# Side-chain swaps in a minibinder against quinol monooxygenase YgiN

The site on YgiN, a quinol monooxygenase from the Terrabacteria group, posed a problem of mixed chemistry. Its helices and strands presented methionines and branched hydrocarbon side chains alongside positive charges and exposed backbone. A binder had to cover the greasy surface while leaving the polar groups with either water or a partner.

Target sequence, which may be one domain of the protein: MSRYGMNVKFTAQPGQREALADILLEAAELARPDRDCELYIVHVSDTEPDTIWVNEVWSSKDAHDAALALEETRASIQRAMPLIAGVEAISLLPLGGKGL

Starting minibinder, 79 residues long: SELFEAEGGEPSEFILYLFRIAFEIIAELRERAEAGDEEAARELREWQRYYIRWFERHAHLVAPEEREELLELYEEARQ

Backbone model:
């Protein structure tokens, strides 16, 4: 099975980037004991005040999809969605790198 | 074109997943509001507004064959 990567760009509602980032960091902490989640990093853009980038690497796409099905993930999404004005995502095939 | 469609499909799968979550939330709130939960009724109206804005901004990111499902969910969510 190949590793699965995803980069997600979130645009927060005006003034809500910190609140949204807090929810995403909580999701990252929930993912920490899951060995199938190999990387989950939340960034704020230093040039676009409403933008957050999340970089993810999973041991497989199936592992990523299973994580999306967890009740805690759905609860986090329910809390986050009102704070999100937009989302763009791309799927990737990680080759490796420092930190992996 | 098949490689392009496969790549486009994966990003659209995540966007579609988010739409389905929002629809499920709206459906749950509607059931509670119909049962007399006034807080759920207020939250339902907020979620319906969020869903409409989400649809307007993101529907074009979903593959054309999946847009029909989104339109059905959109029409139901607006009620």
């Amino acid at each position: 099975m190949s590793r699965y990567g995803m980069n997600v760009k979130f645009t927060a509602q005006p003034g809500q980037r910190e609140a949204l980032a807090d929810i995403l960091l909580e999701a990252a902490e929930l993912a920490r004991p899951d060995r199938d989640c190999e990387l989950y990093i939340v960034h704020v853009s230093d040039t676009e005040p409403d933008t957050i980038w999340v970089n993810e690497v999973w041991s497989s796409k199936d592992a990523h999809d299973a994580a999306l099905a967890l009740e805690e993930t759905r609860a986090s999404i329910q809390r986050a969605m009102p704070l999100i004005a937009g989302v763009e995502a791309i799927s990737l095939l990680p080759l490796g790198g420092k930190g992996l | 074109s098949e490689l392009f469609e496969a790549e486009g499909g994966e990003p659209s799968e995540f966007i579609l997943y988010l739409f389905r979550i929002a629809f499920e939330i709206i459906a749950e709130l509607r059931e509670r509001a119909e049962a007399g939960d006034e807080e759920a009724a207020r939250e339902l109206r907020e979620w319906q507004r969020y869903y409409i804005r989400w649809f307007e901004r993101h529907a074009h990111l979903v593959a054309p064959e999946e847009r029909e499902e989104l339109l059905e969910l959109y029409e139901e969510a607006r009620q």

All structures and effects on binding were computed, and none was measured. Each variant was made from the incumbent, the best design up to that point.

In the starting model, the binder's first helix laid Phe14, Tyr17, Leu18 and Ile21 across a surface that included the target's Leu68, Ile77 and Val87. On either side, binder Glu13 and Glu24 formed salt bridges with target Lys61 and Arg74, respectively. The binder's second helix followed the target from Gln78 to Val87.

## L18K + Y50I

The L18K + Y50I variant brought a large loss of predicted affinity. Binder Leu18 had rested against the target's Ile77 and Val87, and Tyr50, on the second helix, against target Pro82. After the swaps, the binder could not be placed reliably. Burying a lysine's charge among hydrocarbons was a plausible cause, although the two swaps were not separated. The starting design remained the incumbent.

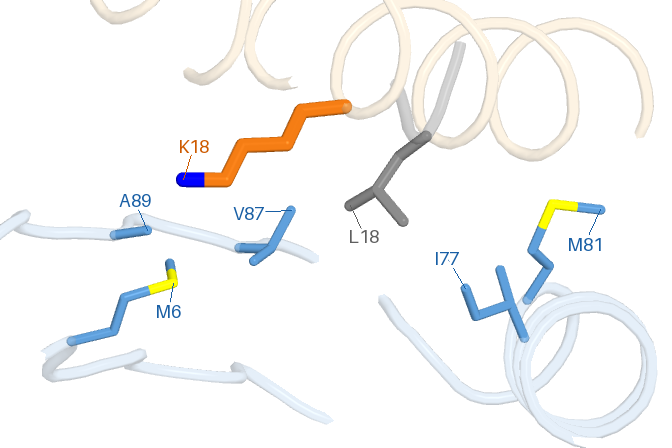
The L18K swap, with the old side chain in gray, the new one in orange, and target residues including Ile77, Met81 and Val87 in blue. Each close-up shows one of several predicted models, with close polar atoms joined by dashes; some don't hold up in repeat predictions, and the text doesn't count them.

## E10N

Carrying E10N, the modelled complex appeared about as stable as the incumbent's. Glu10, in a binder loop, had only grazed target Ser91, and the asparagine similarly brushed target Ala89. Binder Pro11 gained packing on target Ile90, while binder Ile15 and Leu18 lost theirs on target Val87 and Ile77, respectively. The loop's charge seemed to matter little, and the swap was not kept.

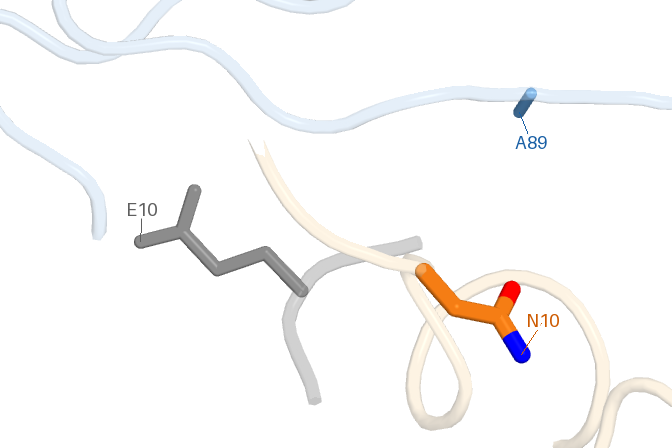
E10N near target Ala89, with the old binder laid onto the new pose.

## E13R + Y50R

After E13R + Y50R, binding was predicted to be reduced. At binder position 13, the salt bridge to target Lys61 gave way to two positive charges close together. Binder Arg50 hydrogen-bonded to the backbone of target Pro82, where the tyrosine had packed. Binder Tyr51 gained packing and a backbone hydrogen bond at target Met81, but binder His58 stopped packing against target Gly86 and Val87. Repulsion, lost packing or both could have outweighed the new bonds, and the pair was dropped.

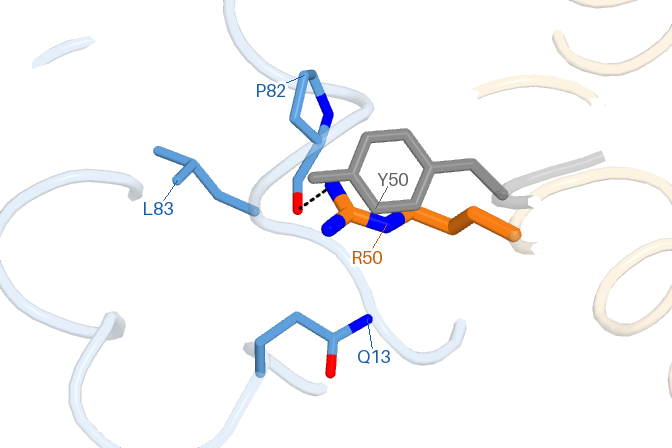
Y50R with the target's Gln13, Pro82 and Leu83.

## L18R

Much weaker binding was computed for L18R. The leucine had lain against target Ile77 and Val87, whereas the arginine lay along target Met81. Binder Phe14 also lost its packing on target Leu68, as did binder His58 on target Val87. This lone swap suggested that the nonpolar patch facing position 18 could not accommodate a long, charged side chain without disturbing other contacts. The incumbent stood.

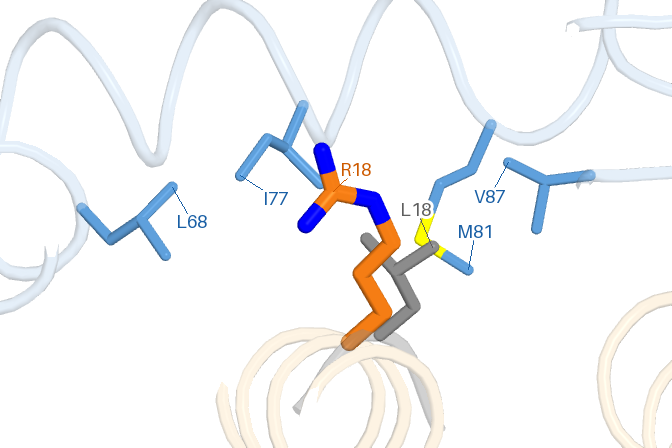
L18R among the target's Leu68, Ile77, Met81 and Val87.

## I21D

Relative to the incumbent, I21D made the predicted interaction far weaker. Ile21, on the binder's first helix, had packed against target Arg74 and Ile77, and with aspartate there no dependable pose emerged. An acid might seem a natural partner for arginine, but arginine also offers a hydrocarbon stem to pack against. Losing nonpolar cover and stripping water from a carboxylate probably cost more than any attraction repaid. The swap was discarded.

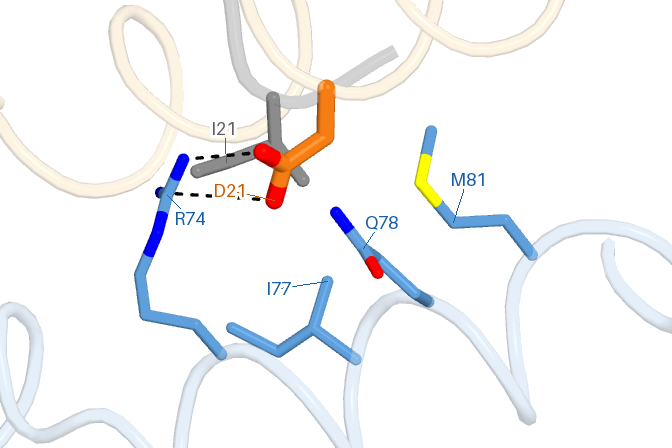
I21D facing the target's Arg74, Ile77, Gln78 and Met81.

## L18A + I25E

In the L18A + I25E variant, predicted recognition of the target was far poorer than in the incumbent. The model gave no trustworthy arrangement from which to read new contacts. Alanine was presumably too short to replace the leucine against target Ile77 and Val87, while glutamate put a charge where binder Ile25 had leaned on target Gln78. Either could have done the damage, and neither was kept.

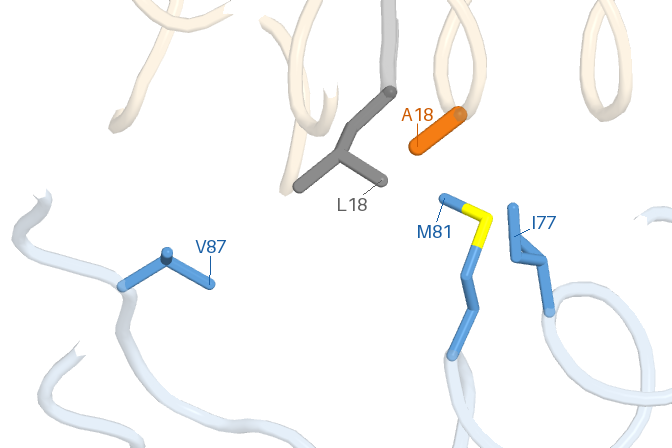
L18A opposite the target's Ile77, Met81 and Val87.

## E13W

The E13W variant came out roughly level in predicted affinity. The binder gave up its salt bridge to target Lys61, and the tryptophan instead spread over the target's Lys61, His64 and Leu68. Binder Pro11 also met target Ile90. New packing apparently made up for the lost charge pair, so an acid was not essential here. With no clear gain, Glu13 stayed.

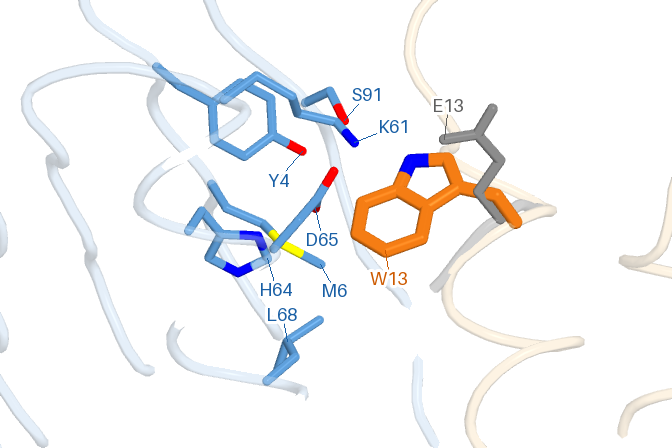
E13W with target residues including Lys61, His64, Asp65 and Leu68.

## H58T

With H58T, the modelled complex appeared less stable than the incumbent's. His58, on the binder's second helix, had packed against target Gly86 and Val87 and hydrogen-bonded to the latter's backbone. Threonine scarcely reached that valine, and binder Ile15 lost its hold on it too. The shorter side chain probably could not span the gap to the target strand, and the histidine was retained.

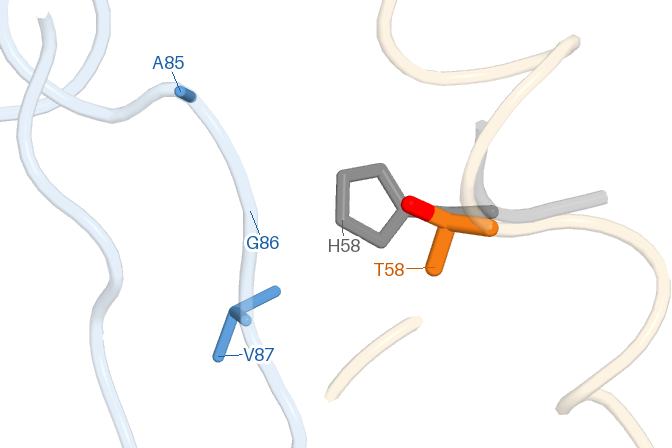
H58T beside the target's Ala85, Gly86 and Val87.

## I21F

Predicted binding improved after I21F. The phenylalanine kept the isoleucine's contacts with target Arg74 and Ile77 and extended to Gln78 and Met81 on the same helix. Binder Leu18 shifted from target Ile77 to Met81, and binder His58 lost its packing on target Val87. A broad, nonpolar ring seemed to cover this stretch of helix more fully than a branched chain. The variant became the incumbent.

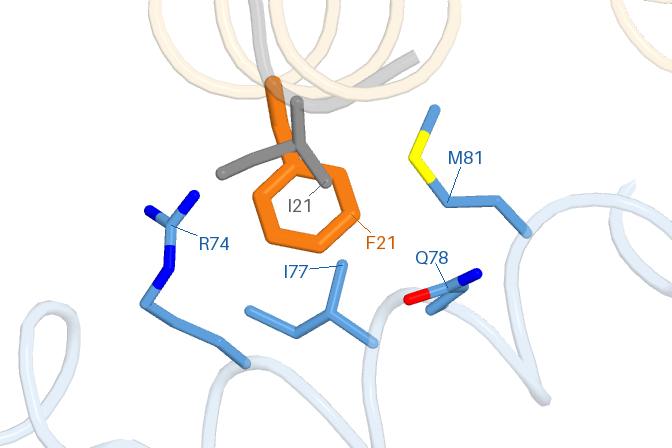
I21F alongside the target's Arg74, Ile77, Gln78 and Met81.

## Y17F + L18W

The calculation for Y17F + L18W gave weaker binding. Binder Phe17 still packed against target Leu68 and Ile77 but lacked the hydroxyl that had bonded to the leucine's backbone. Binder Trp18 kept the contacts with target Met81 and Val87 and added Phe10, Ile77 and Ile84, while binder Ala22 and Trp54 gained packing on that methionine. Wider contact was therefore no guarantee of improvement. The missing hydrogen bond or crowding by the indole might have been responsible, and the I21F design stayed the incumbent.

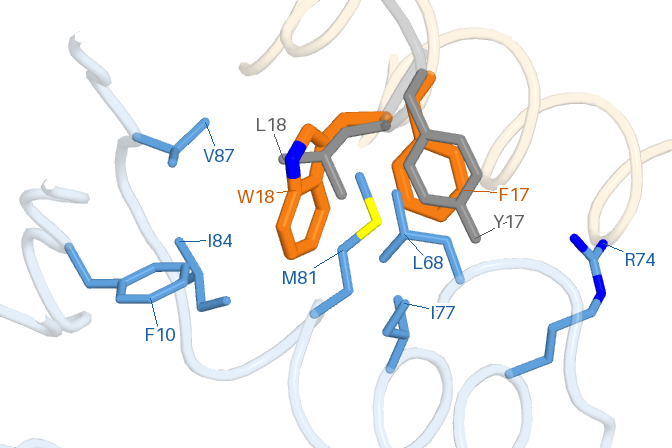
Y17F + L18W with target residues including Phe10, Leu68, Ile77, Met81 and Val87.

## F21R

Compared with the incumbent, F21R greatly weakened the predicted interaction. The binder's ring had covered target Arg74, Ile77, Gln78 and Met81, and the arginine variant found no convincing placement. Repulsion from target Arg74 may have contributed, but aspartate had also fared badly here, so a need for nonpolar surface was the simpler inference. Phe21 was retained.

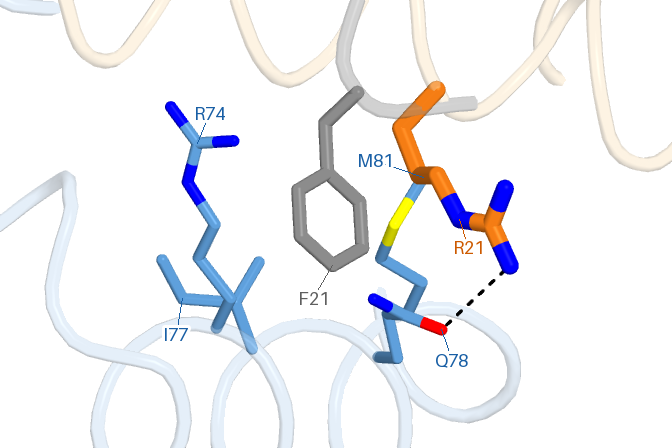
F21R next to the target's Arg74, Ile77, Gln78 and Met81.

## F21Y + E24D

Modelled recognition of the target was much poorer in the F21Y + E24D variant, whose pose was too uncertain to interpret. Tyrosine added a hydroxyl to the binder ring lying on the target helix, where it may have lacked a partner. Aspartate shortened the binder acid that had paired with target Arg74, possibly putting that salt bridge out of reach. These conservative-looking swaps were not tested separately, and both were dropped.

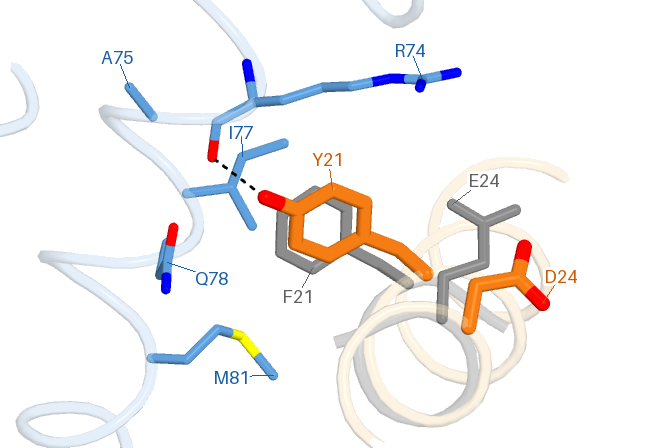
F21Y + E24D with the target's Arg74, Ala75, Ile77, Gln78 and Met81.

## E5G + A22M

The E5G + A22M variant gained predicted affinity. On the binder's first helix, Ala22 had only skimmed target Met81, whereas the longer, flexible methionine packed against it. Binder Trp54 regained contact with that target residue as binder Phe21 lost it, and binder Trp47 left target Gln78. A close approach of like charges between binder Glu13 and target Asp65 also disappeared. Position 5, in a binder loop, made no lasting contact before or after, so Met22 was the likelier contributor, though this was not isolated. Both swaps passed into the new incumbent.

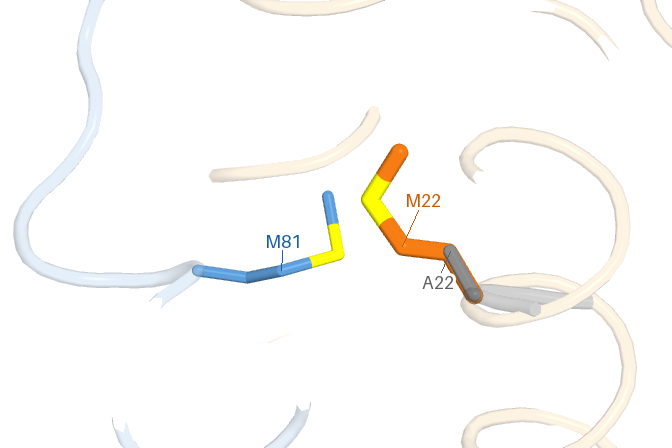
A22M beside the target's Met81.

## W54F

Carrying W54F, the computed complex appeared more stable than the incumbent's. On the binder's second helix, Trp54 had touched target Met81 and Val87, while phenylalanine kept only the methionine contact. Binder Trp47 recovered its packing on target Gln78. The smaller ring may have let the helix settle more comfortably, but the contacts alone did not clearly explain the gain. This variant became the incumbent.

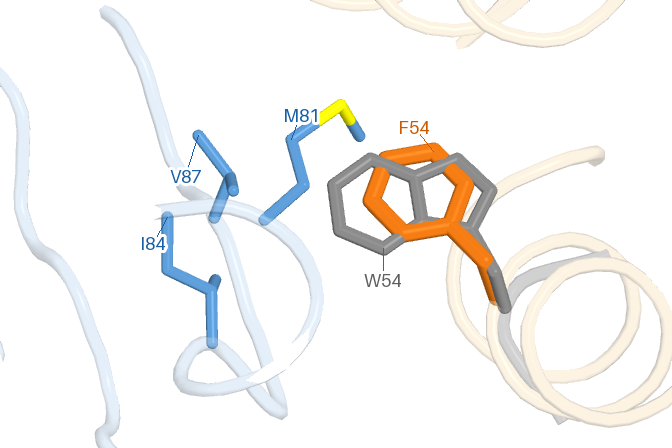
W54F with the target's Met81, Ile84 and Val87.

## A63S

Binding after A63S was predicted to be essentially unchanged. Neither alanine nor serine at this binder loop position held a steady contact with the target, so the added hydroxyl presumably had nothing to offer the interface. The swap was not carried forward.

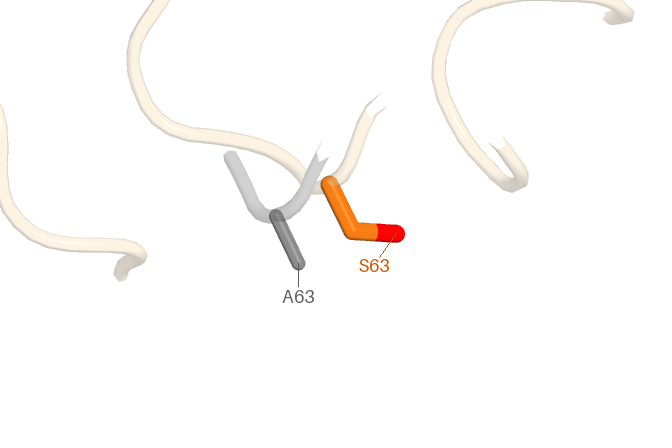
A63S, with no target residue near enough to be drawn.

## P11Q

Practically unaltered binding was computed for P11Q. Pro11, in a binder loop, had no persistent target contact in the incumbent, while glutamine lay against target Glu88 and Ala89. The new contact may have been too peripheral to matter, or offset by the loss of proline's rigidity. The incumbent was kept.

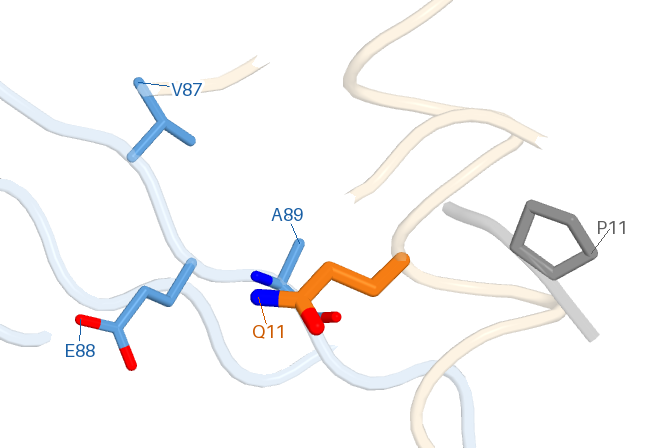
P11Q near the target's Val87, Glu88 and Ala89, with the old binder superposed on the new pose.

## A6S + A59I

Relative to the incumbent, A6S + A59I made the predicted interaction neither appreciably stronger nor weaker. Binder position 6, in a loop, and position 59, on the second helix, had no sustained contact with the target before or after, which probably explained the indifference. Neither swap was adopted.

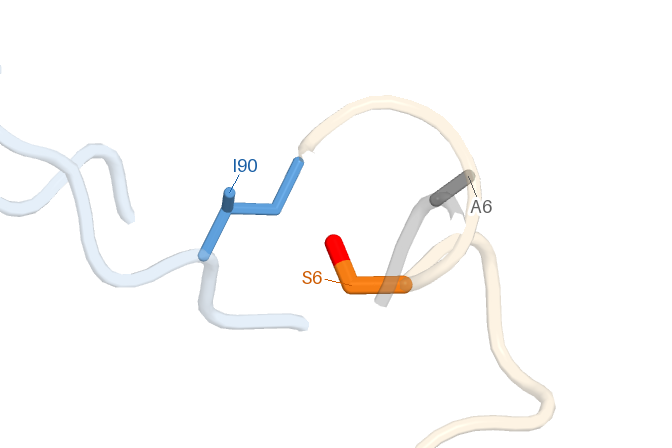
A6S near target Ile90, with the old binder overlaid on the new pose.

## The final design: E5G + I21F + A22M + W54F

The best design overall carried these four swaps. It was predicted to bind far better than the starting design, and its interface was modelled with confidence.

Final sequence: SELFGAEGGEPSEFILYLFRFMFEIIAELRERAEAGDEEAARELREWQRYYIRFFERHAHLVAPEEREELLELYEEARQ

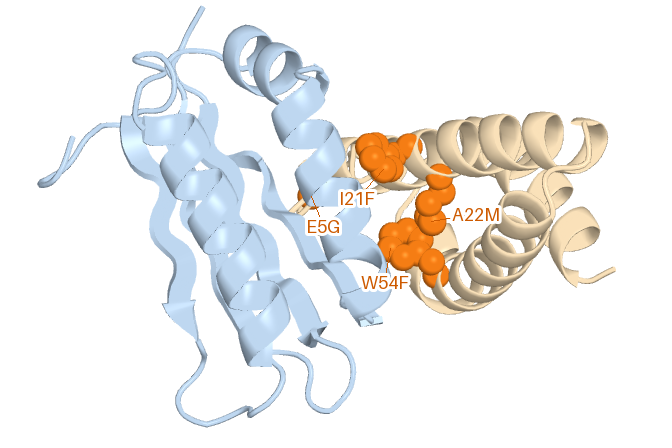
The whole final complex, with the target in pale blue, the binder in pale orange and the side chains that differ from the start as orange spheres.

The predictions favored a fitted, nonpolar cover over the target's Ile77, Met81 and Val87. In the final model, target Met81 was surrounded by the binder's Leu18, Phe21, Met22, Trp47, Tyr50 and Phe54. The preferred binder residues were leucine at 18, phenylalanine at 21 and 54, and probably methionine at 22. Size had to be judged locally, since a larger side chain helped at 21 and a smaller one at 54.

Around that core, the favored designs kept binder Phe14 on target Met6, Leu68 and Ala89, and binder Ile25 on target Gln78. They also kept binder Tyr17 and His58 hydrogen-bonded to the target backbone, and binder Glu24 paired with target Arg74, although of these only His58 was tested alone. Binder position 13 accepted either glutamate or tryptophan, and loop swaps on their own made little difference.

Above all, the predictions argued against charged side chains at binder positions 18 and 21, and less severely against shortening His58 to threonine. Paired swaps also cast suspicion on alanine or tryptophan at 18, tyrosine at 21, and a positive charge facing the target's Lys61.